# Tuning a nanobody against a family 2 glycosyltransferase

The target is a glycosyltransferase family 2 protein from Actinomycetes, possibly just one domain of it: MTEVADRVTVVMITHNRRAELERTLKHMTSLSDEAPIVLVDNASTDGTVEMVRDLFPEVRLLALSENLGGVARNRAVDIVTTPYVAFCDDDTRWQEGALSLGAARLDA

The starting nanobody (VHH), numbered sequentially along the chain: QVQLVESGGGLVQAGGSLRLSCAASGYTDSIGWVGWFRQAPGKEREGVAAMDYRYGFTLYADSVKGRFTISRDKGKNTVYLQMDSLKPEDTATYYCAADFVYSESGEWEHWGQGTQVTVSS

The predicted pose of the binder on its target:
Amino acid sequence: MTEVADRVTVVMITHNRRAELERTLKHMTSLSDEAPIVLVDNASTDGTVEMVRDLFPEVRLLALSENLGGVARNRAVDIVTTPYVAFCDDDTRWQEGALSLGAARLDA
Amino acid sequence: QVQLVESGGGLVQAGGSLRLSCAASGYTDSIGWVGWFRQAPGKEREGVAAMDYRYGFTLYADSVKGRFTISRDKGKNTVYLQMDSLKPEDTATYYCAADFVYSESGEWEHWGQGTQVTVSS
């Protein structure tokens, strides 16, 4: 299996950044790679969880009951089934093809 | 003439941690991708972690996910690999690699000499 969606899972963490996250997810879900996205929410109180559930049902949301900071991404690790895991910030907007290139880098 | 120098390897007991560093010098251009690879005796070299140096996008092999973290200090042209919850299976020579922003080949242009990590049970 050589498609990016079978090779890489994107993991993102967020906390109280609803507007920035919405823009990032709009960008990331528009990419043709269709890579699975797991979003770990660090106990947001600004409507982030509701926004994701309403606007991005394709994103797998892990809503935590407390803010774990950066280690929150480890909660996503157990559910990742692809050979590679990609971590990005909730305001990162990479270009079309970036995940494929990253996977190729690790295959070398 | 780009040079990559790894440091921070050593002997550690299972469950322990190490932080590897990779210092880059000799660049006339911006770093594009950086990565860490490892090779155990009798095994093929394998990719461990990679980063798009400018944007901070990182990828990890399944065998190290949740335990290893690649990071960078742009001010020092230095890349790190934080290795936690180490296992005997992580024993290997670890190499850093880098290429320039304009490389689209998927091939690494520069490699370090390696640093040994030994995890005892």

The site combined a target strand, Tyr84 to Phe87, with a helical surface from Ala98 to Leu106. The binder's CDR2 and adjoining framework ran along the strand, while its CDR3 met target Arg105. All structures and outcomes here were computed, with no binding measurements behind them.

## 1. Tyr55Phe and Gly106Gln

Binder Tyr55, in CDR2, had no steady target contact, while Gly106 in CDR3 hydrogen-bonded through its backbone to target Arg105. The prediction was essentially unchanged. Phe55 found no partner and Gln106 kept the bond, which needs no side chain. The starting design remained the running best.

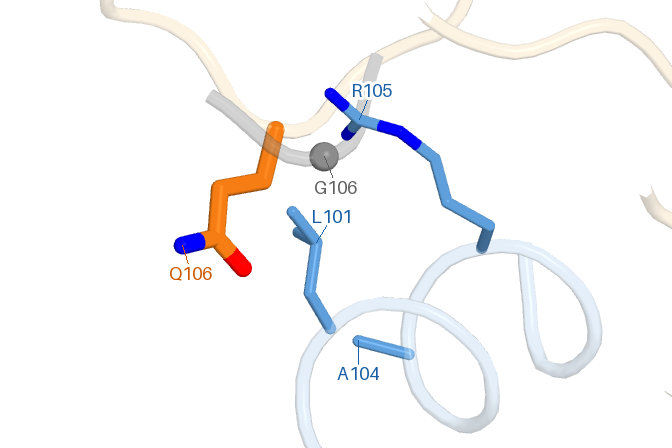
Gly106Gln near target Leu101, Ala104 and Arg105, with the old side chain gray, the new one orange and target residues blue. Only one of the repeated predictions is pictured each time, with dashes for its possible hydrogen bonds; the text counts only contacts that most of the models share.

## 2. Asp52His

Asp52, also in CDR2, had no consistent contact with the target. Histidine underperformed in silico, and the complex could not be placed reliably. The contacts offered no explanation, though an effect on loop shape is possible.

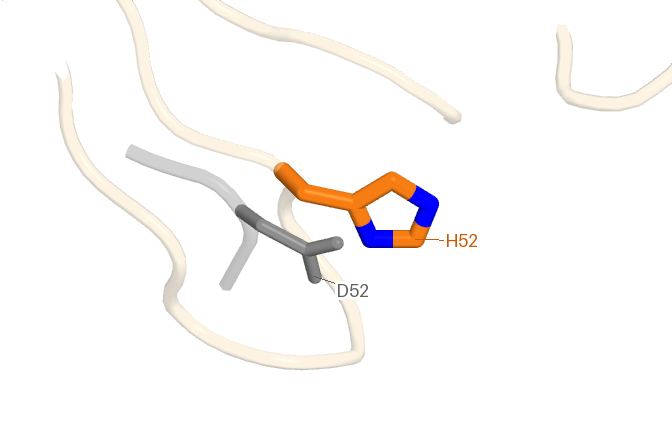
Asp52His, with no target residue close enough to draw.

## 3. Thr58Ala and Leu59Asp

In CDR2, Thr58 paired its backbone with target Phe87 and also hydrogen-bonded to that backbone through its side chain. Leu59 rested against target Val8, Ala86 and Gly102. The variant came out far behind in the prediction, with no dependable binding mode. Burying a carboxylate in that nonpolar patch was the likelier problem, although neither substitution was tested alone.

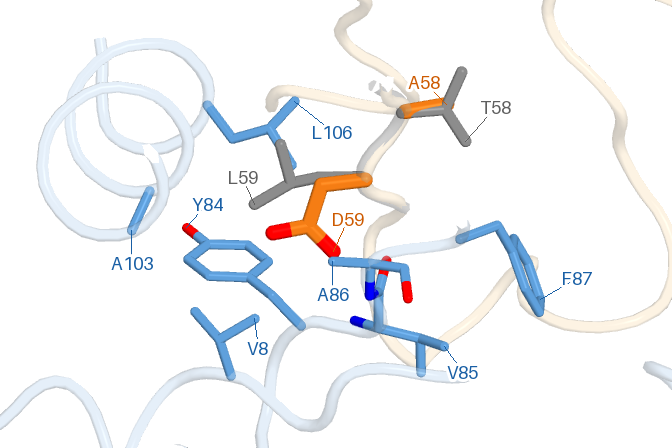
Leu59Asp and Thr58Ala laid onto the earlier pose, near target Val8, Ala86 and Phe87.

## 4. Thr58Gln and Asp99Gln

Thr58 held the target strand at Phe87, and Asp99 in CDR3 formed a salt bridge with target Arg105. Together, these substitutions were expected to hurt badly. No convincing pose emerged, perhaps because neutral glutamine cannot replace a charge pair, though Gln58 may have contributed.

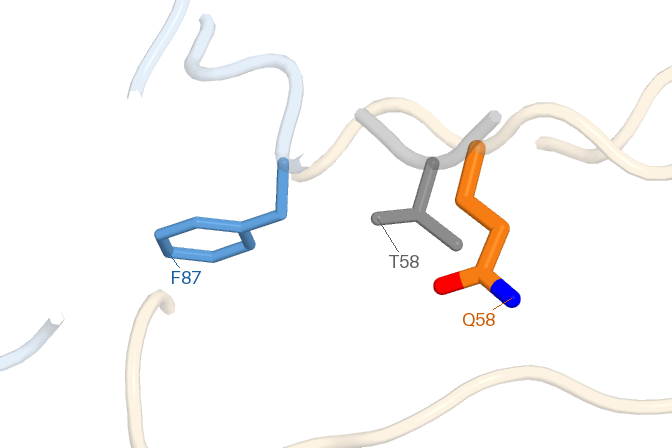
Thr58Gln beside target Phe87.

## 5. Leu59Ile and Glu107Met

Leu59 sat on the patch around target Ala86, while Glu107 in CDR3 only grazed target Arg105. This design finished level with the running best in silico and was not kept. Ile59 retained leucine's partners and added target Tyr84 and Leu106, whereas Met107 made no steady contact. The patch apparently accepted another aliphatic side chain of the same size.

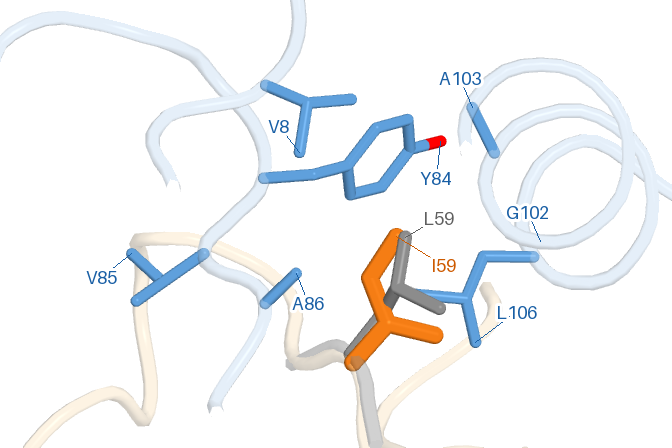
Leu59Ile among target Val8, Tyr84, Ala86, Gly102 and Leu106.

## 6. Leu59Arg and Trp108Asp

Leu59 covered the nonpolar patch, and Trp108 in CDR3 lay against target Arg105 and hydrogen-bonded to its backbone. Predicted binding fell sharply, and the pose became uncertain. Both substitutions traded a hydrophobic packing group for a charge, so either could have been responsible.

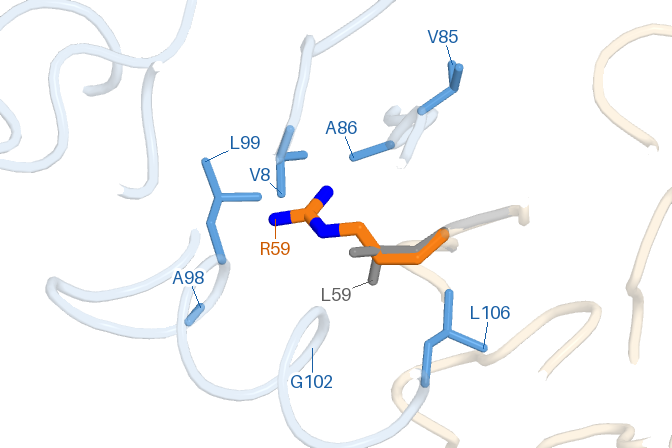
Leu59Arg laid onto the earlier pose, near target Val8, Ala86, Gly102 and Leu106.

## 7. Thr58Met

Thr58 used both backbone and hydroxyl to hold target Phe87. Methionine made little difference to the prediction and was not adopted. The backbone pairing survived, while the side-chain bond disappeared, as did the bond from binder Gly106 to target Arg105. The hydroxyl therefore seemed dispensable.

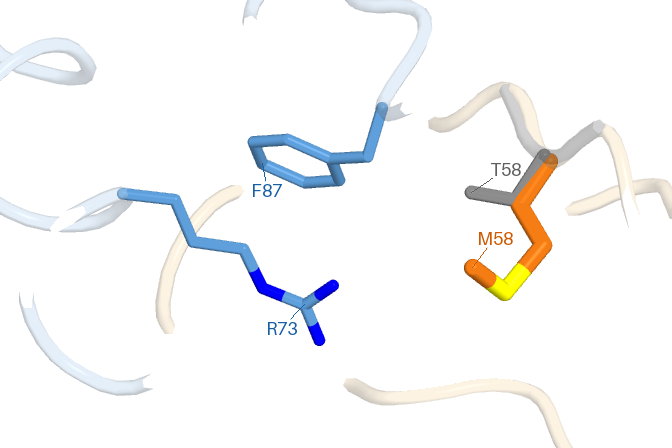
Thr58Met near target Arg73 and Phe87.

## 8. Tyr55Val and Trp108Tyr

Tyr55 had no steady partner, and Trp108 packed against target Arg105. The pair was expected neither to help nor to hurt, leaving the running best unchanged. Val55 stayed free, while Tyr108 preserved the packing and hydrogen bond and also reached target Ala108. Binder Arg45 gained a bond to that alanine's backbone. A smaller aromatic ring evidently could do tryptophan's job.

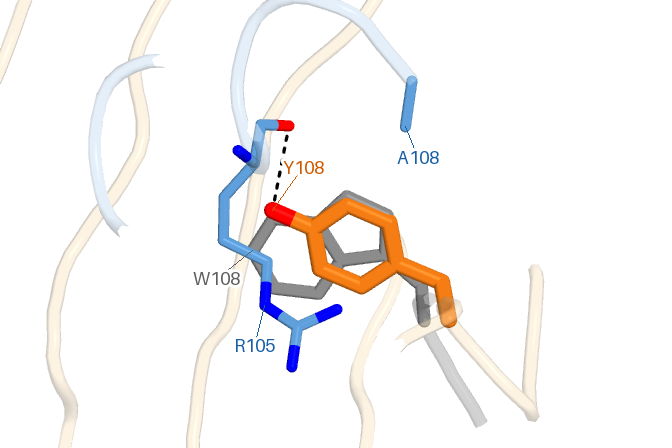
Trp108Tyr beside target Arg105 and Ala108.

## 9. Tyr55Gly

Here the noncontacting Tyr55 lost its side chain altogether. The design came out ahead in the prediction and became the running best. Gly55 only brushed target Thr92 and Trp94, and binder Gly106 lost its bond to target Arg105, so contacts hardly explained the gain. Glycine may have let CDR2 turn in a way that tyrosine, phenylalanine and valine disfavored.

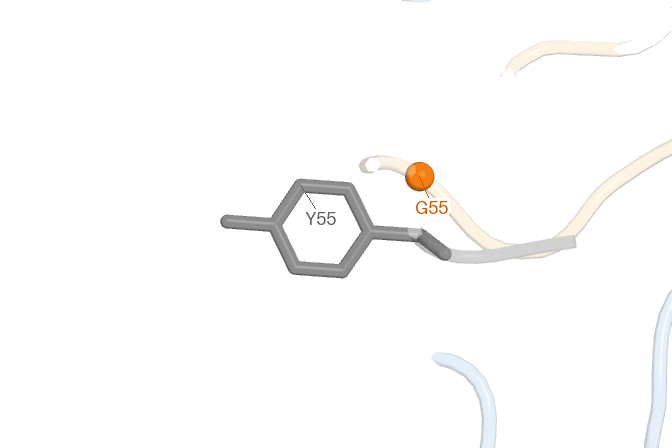
Tyr55Gly, with no target residue near enough to show.

## 10. Phe57Lys and Thr58Ser

Phe57 in CDR2 nestled against target Trp94, Ala98 and Leu99, next to the pairing of Thr58 with target Phe87. This combination underperformed severely in silico and gave no reliable pose. Serine was the conservative change, so suspicion fell mainly on the charged lysine replacing a ring in a hydrophobic site.

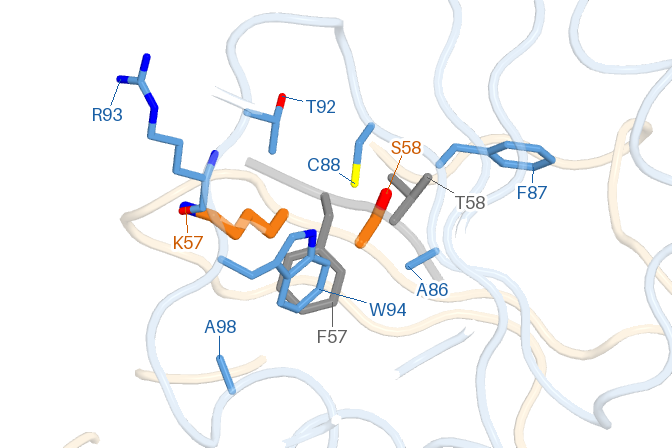
Phe57Lys and Thr58Ser near target Ala86, Phe87, Trp94 and Ala98.

## 11. Gly56Gln and Leu59Asp

Gly56 in CDR2 lightly touched target Cys88 and Thr92, while Leu59 now contacted target Val8, Tyr84, Ala86, Gly102 and Leu106. The prediction put this variant far behind, without a trustworthy pose. Asp59 again looked ill suited to its nonpolar surroundings, though Gln56 might also have strained the loop.

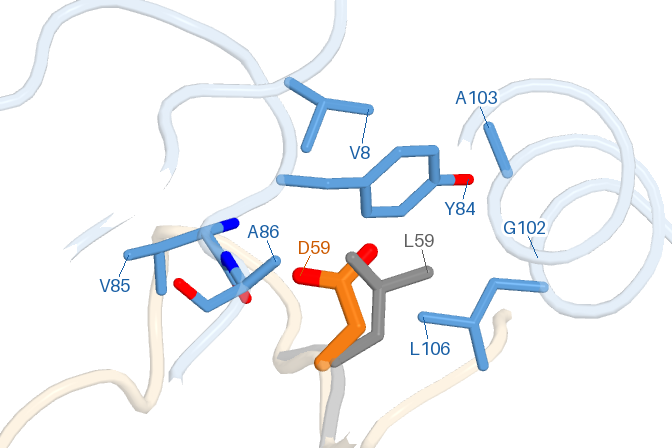
Leu59Asp laid onto the earlier pose, among target Val8, Tyr84, Ala86 and Leu106.

## 12. Ala50Asp and Asp99Trp

Ala50 in CDR2 packed against target Leu106, and Asp99 paired with target Arg105. The substitutions were expected to hurt substantially. Both new residues still touched the same partners, and binder Leu59 even gained target Ala103. However, the salt bridge was gone and a charge now faced a leucine, which probably outweighed any added packing.

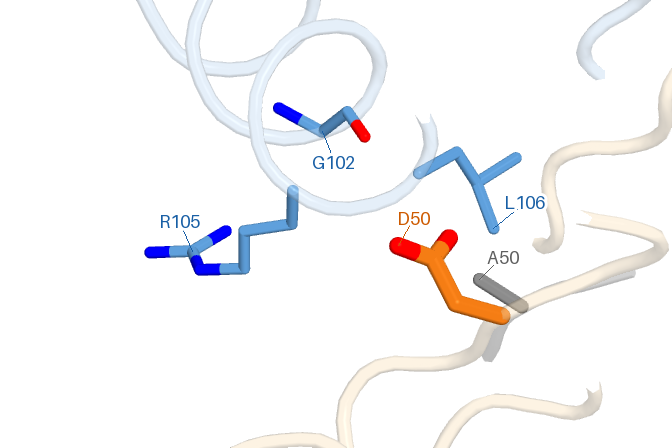
Ala50Asp near target Gly102, Arg105 and Leu106.

## 13. Tyr53Phe and Arg54Gly

Neither of these CDR2 residues had a steady hold on the target. The pair outperformed the running best in silico and was carried forward alongside Gly55. Phe53 and Gly54 made no steady contacts either. A more accommodating turn is one possible explanation, but the credit could not be divided.

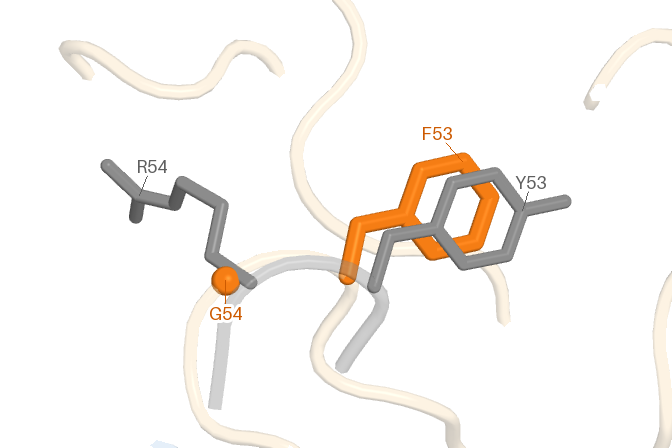
Arg54Gly and Tyr53Phe, with no target residue within drawing range.

## 14. Thr58Arg and Gly106Leu

Thr58 paired with target Phe87, while Gly106 skimmed target Ala104, Arg105 and Ala108. This design came out behind in the prediction. Arg58 kept the backbone pairing and Leu106 packed against target Ala104, so the contacts did not account for the loss.

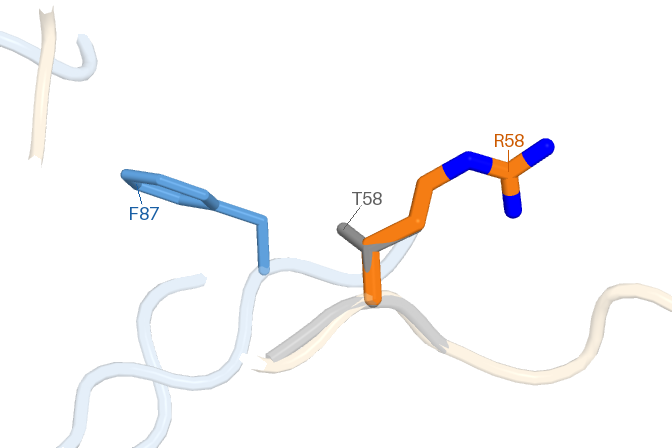
Thr58Arg beside target Phe87.

## 15. Phe57Trp and Leu59Lys

Phe57 lay against target Trp94, Ala98 and Leu99, and Leu59 against target Tyr84, Ala86, Gly102 and Leu106. The variant underperformed by a wide margin in silico, and its placement was unreliable. Lys59 fitted the pattern of poor results with a charge there, leaving it unclear whether the larger Trp57 could be tolerated.

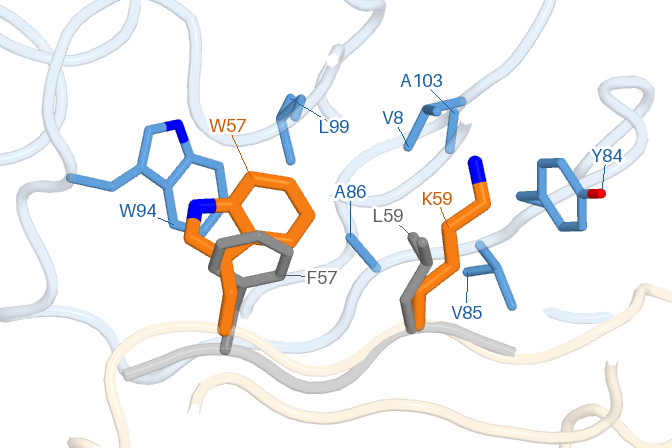
Phe57Trp and Leu59Lys laid onto the earlier pose, near target Val8, Ala86, Trp94 and Leu99.

## 16. Phe57Arg and Thr58Asp

Phe57 supplied the packing around target Trp94, and Thr58 the pairing with target Phe87. A large loss in binding was predicted, with no credible pose. Arginine was probably a poor match for the hydrophobic site, and aspartate, which forms strands reluctantly, may have compounded that.

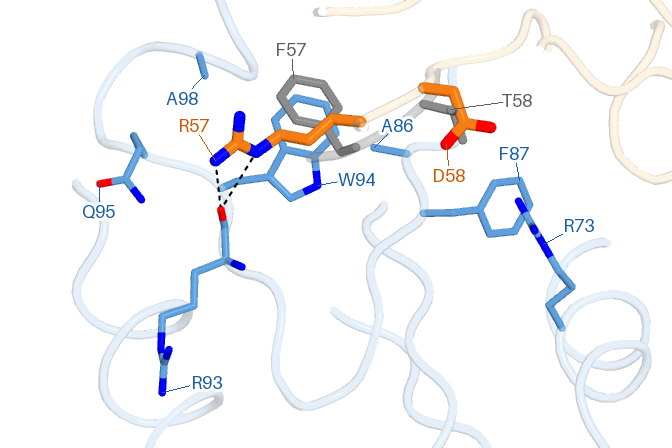
Phe57Arg and Thr58Asp near target Arg73, Phe87, Trp94 and Ala98.

## 17. Ala50Pro and Thr58Ile

Ala50 touched target Leu106, and Thr58 bonded to the backbone of target Phe87. The design fell far behind in the prediction and lacked a well-supported pose. Proline has no backbone NH and could have distorted the binder's own strand, but Ile58 could not be cleared.

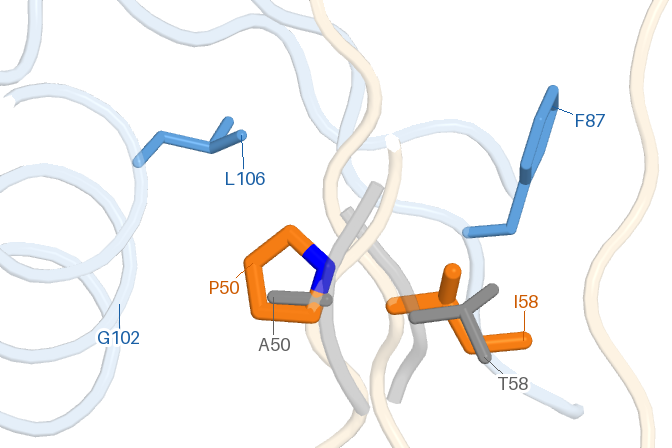
Thr58Ile and Ala50Pro near target Phe87, Gly102 and Leu106.

## 18. Asp52His and Gly106Asp

Asp52 still had no steady partner, and Gly106 only skimmed the target around Arg105. This pair was expected to help, and it became the running best. His52 made no steady contact and Asp106 merely grazed target Arg105. Elsewhere, binder Trp33, Phe37 and Phe57 gained packing against target Leu101, Ala108 and Ala86, respectively.

Asp106 may have offered some electrostatic attraction to the arginine. His52 had hurt on its own in design 2, so either its new partner substitution or the altered CDR2 presumably made the difference.

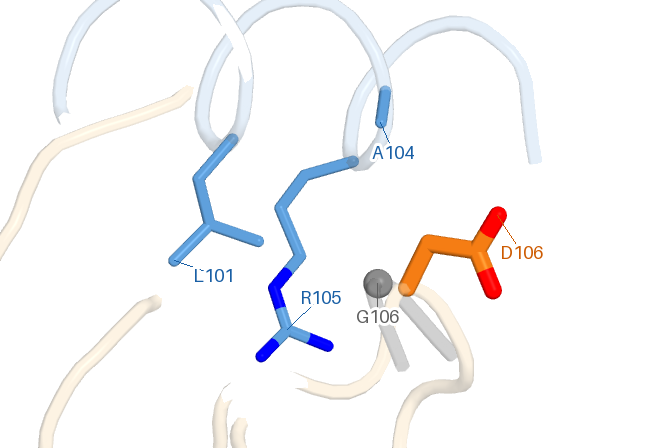
Gly106Asp near target Leu101, Ala104 and Arg105.

## 19. Gly55Val

By now, Gly55 had no steady target contact. Valine underperformed markedly in silico. It just touched target Thr92, while binder Phe57 lost target Ala86 and binder Leu59 lost target Tyr84 and Leu106. Val55 had been tolerated in design 8, which suggests that the remodeled loop had come to depend on glycine's flexibility.

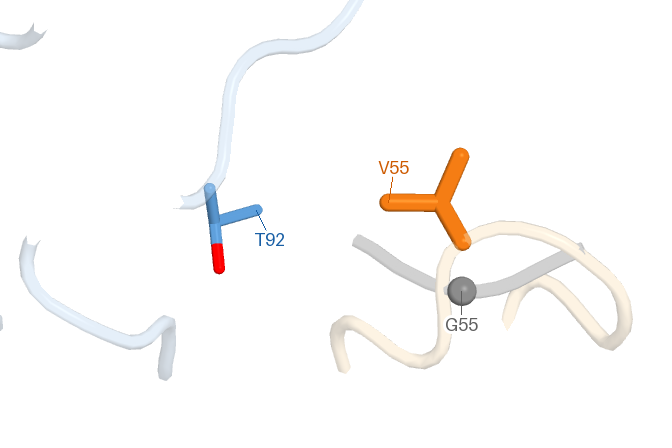
Gly55Val beside target Thr92.

## What the predictions favor

Design 18 was the overall best, carrying Asp52His, Tyr53Phe, Arg54Gly, Tyr55Gly and Gly106Asp. It came out far ahead of the start in the prediction, although its modeled interface was only moderately certain.

Its sequence: QVQLVESGGGLVQAGGSLRLSCAASGYTDSIGWVGWFRQAPGKEREGVAAMHFGGGFTLYADSVKGRFTISRDKGKNTVYLQMDSLKPEDTATYYCAADFVYSESDEWEHWGQGTQVTVSS

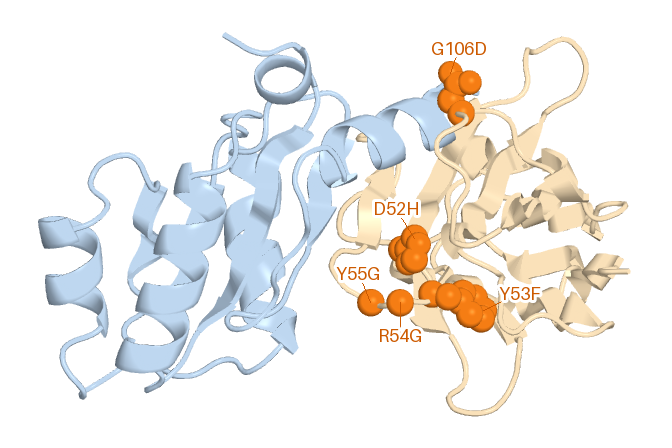
The final complex, with the target pale blue, the binder pale orange and side chains that differ from the start as orange spheres.

The predictions favor a binder that pairs with the target's strand, using the backbones of Thr58, Tyr60 and Asp62 against target Phe87, Val85 and Pro83. Binder Lys65 adds bonds to the backbones of target Val77 and Val80. Beside that pairing, the models favor phenylalanine at binder position 57 for the site around target Trp94, leucine or isoleucine at 59 for the patch around target Ala86, and a small nonpolar residue at 50 against target Leu106.

Binder Trp33 and Phe37 cover the target helix and its end. Target Arg105 appears best served by an acid at binder position 99 and an aromatic ring at 108. The gains came from positions with little direct contact, including a glycine-rich CDR2 turn.

The predictions argue against charges at binder positions 50, 57 and 59, proline at 50, and losing Asp99, though all those changes were tested in pairs. They also disfavor valine at 55 once the surrounding loop has been remodeled.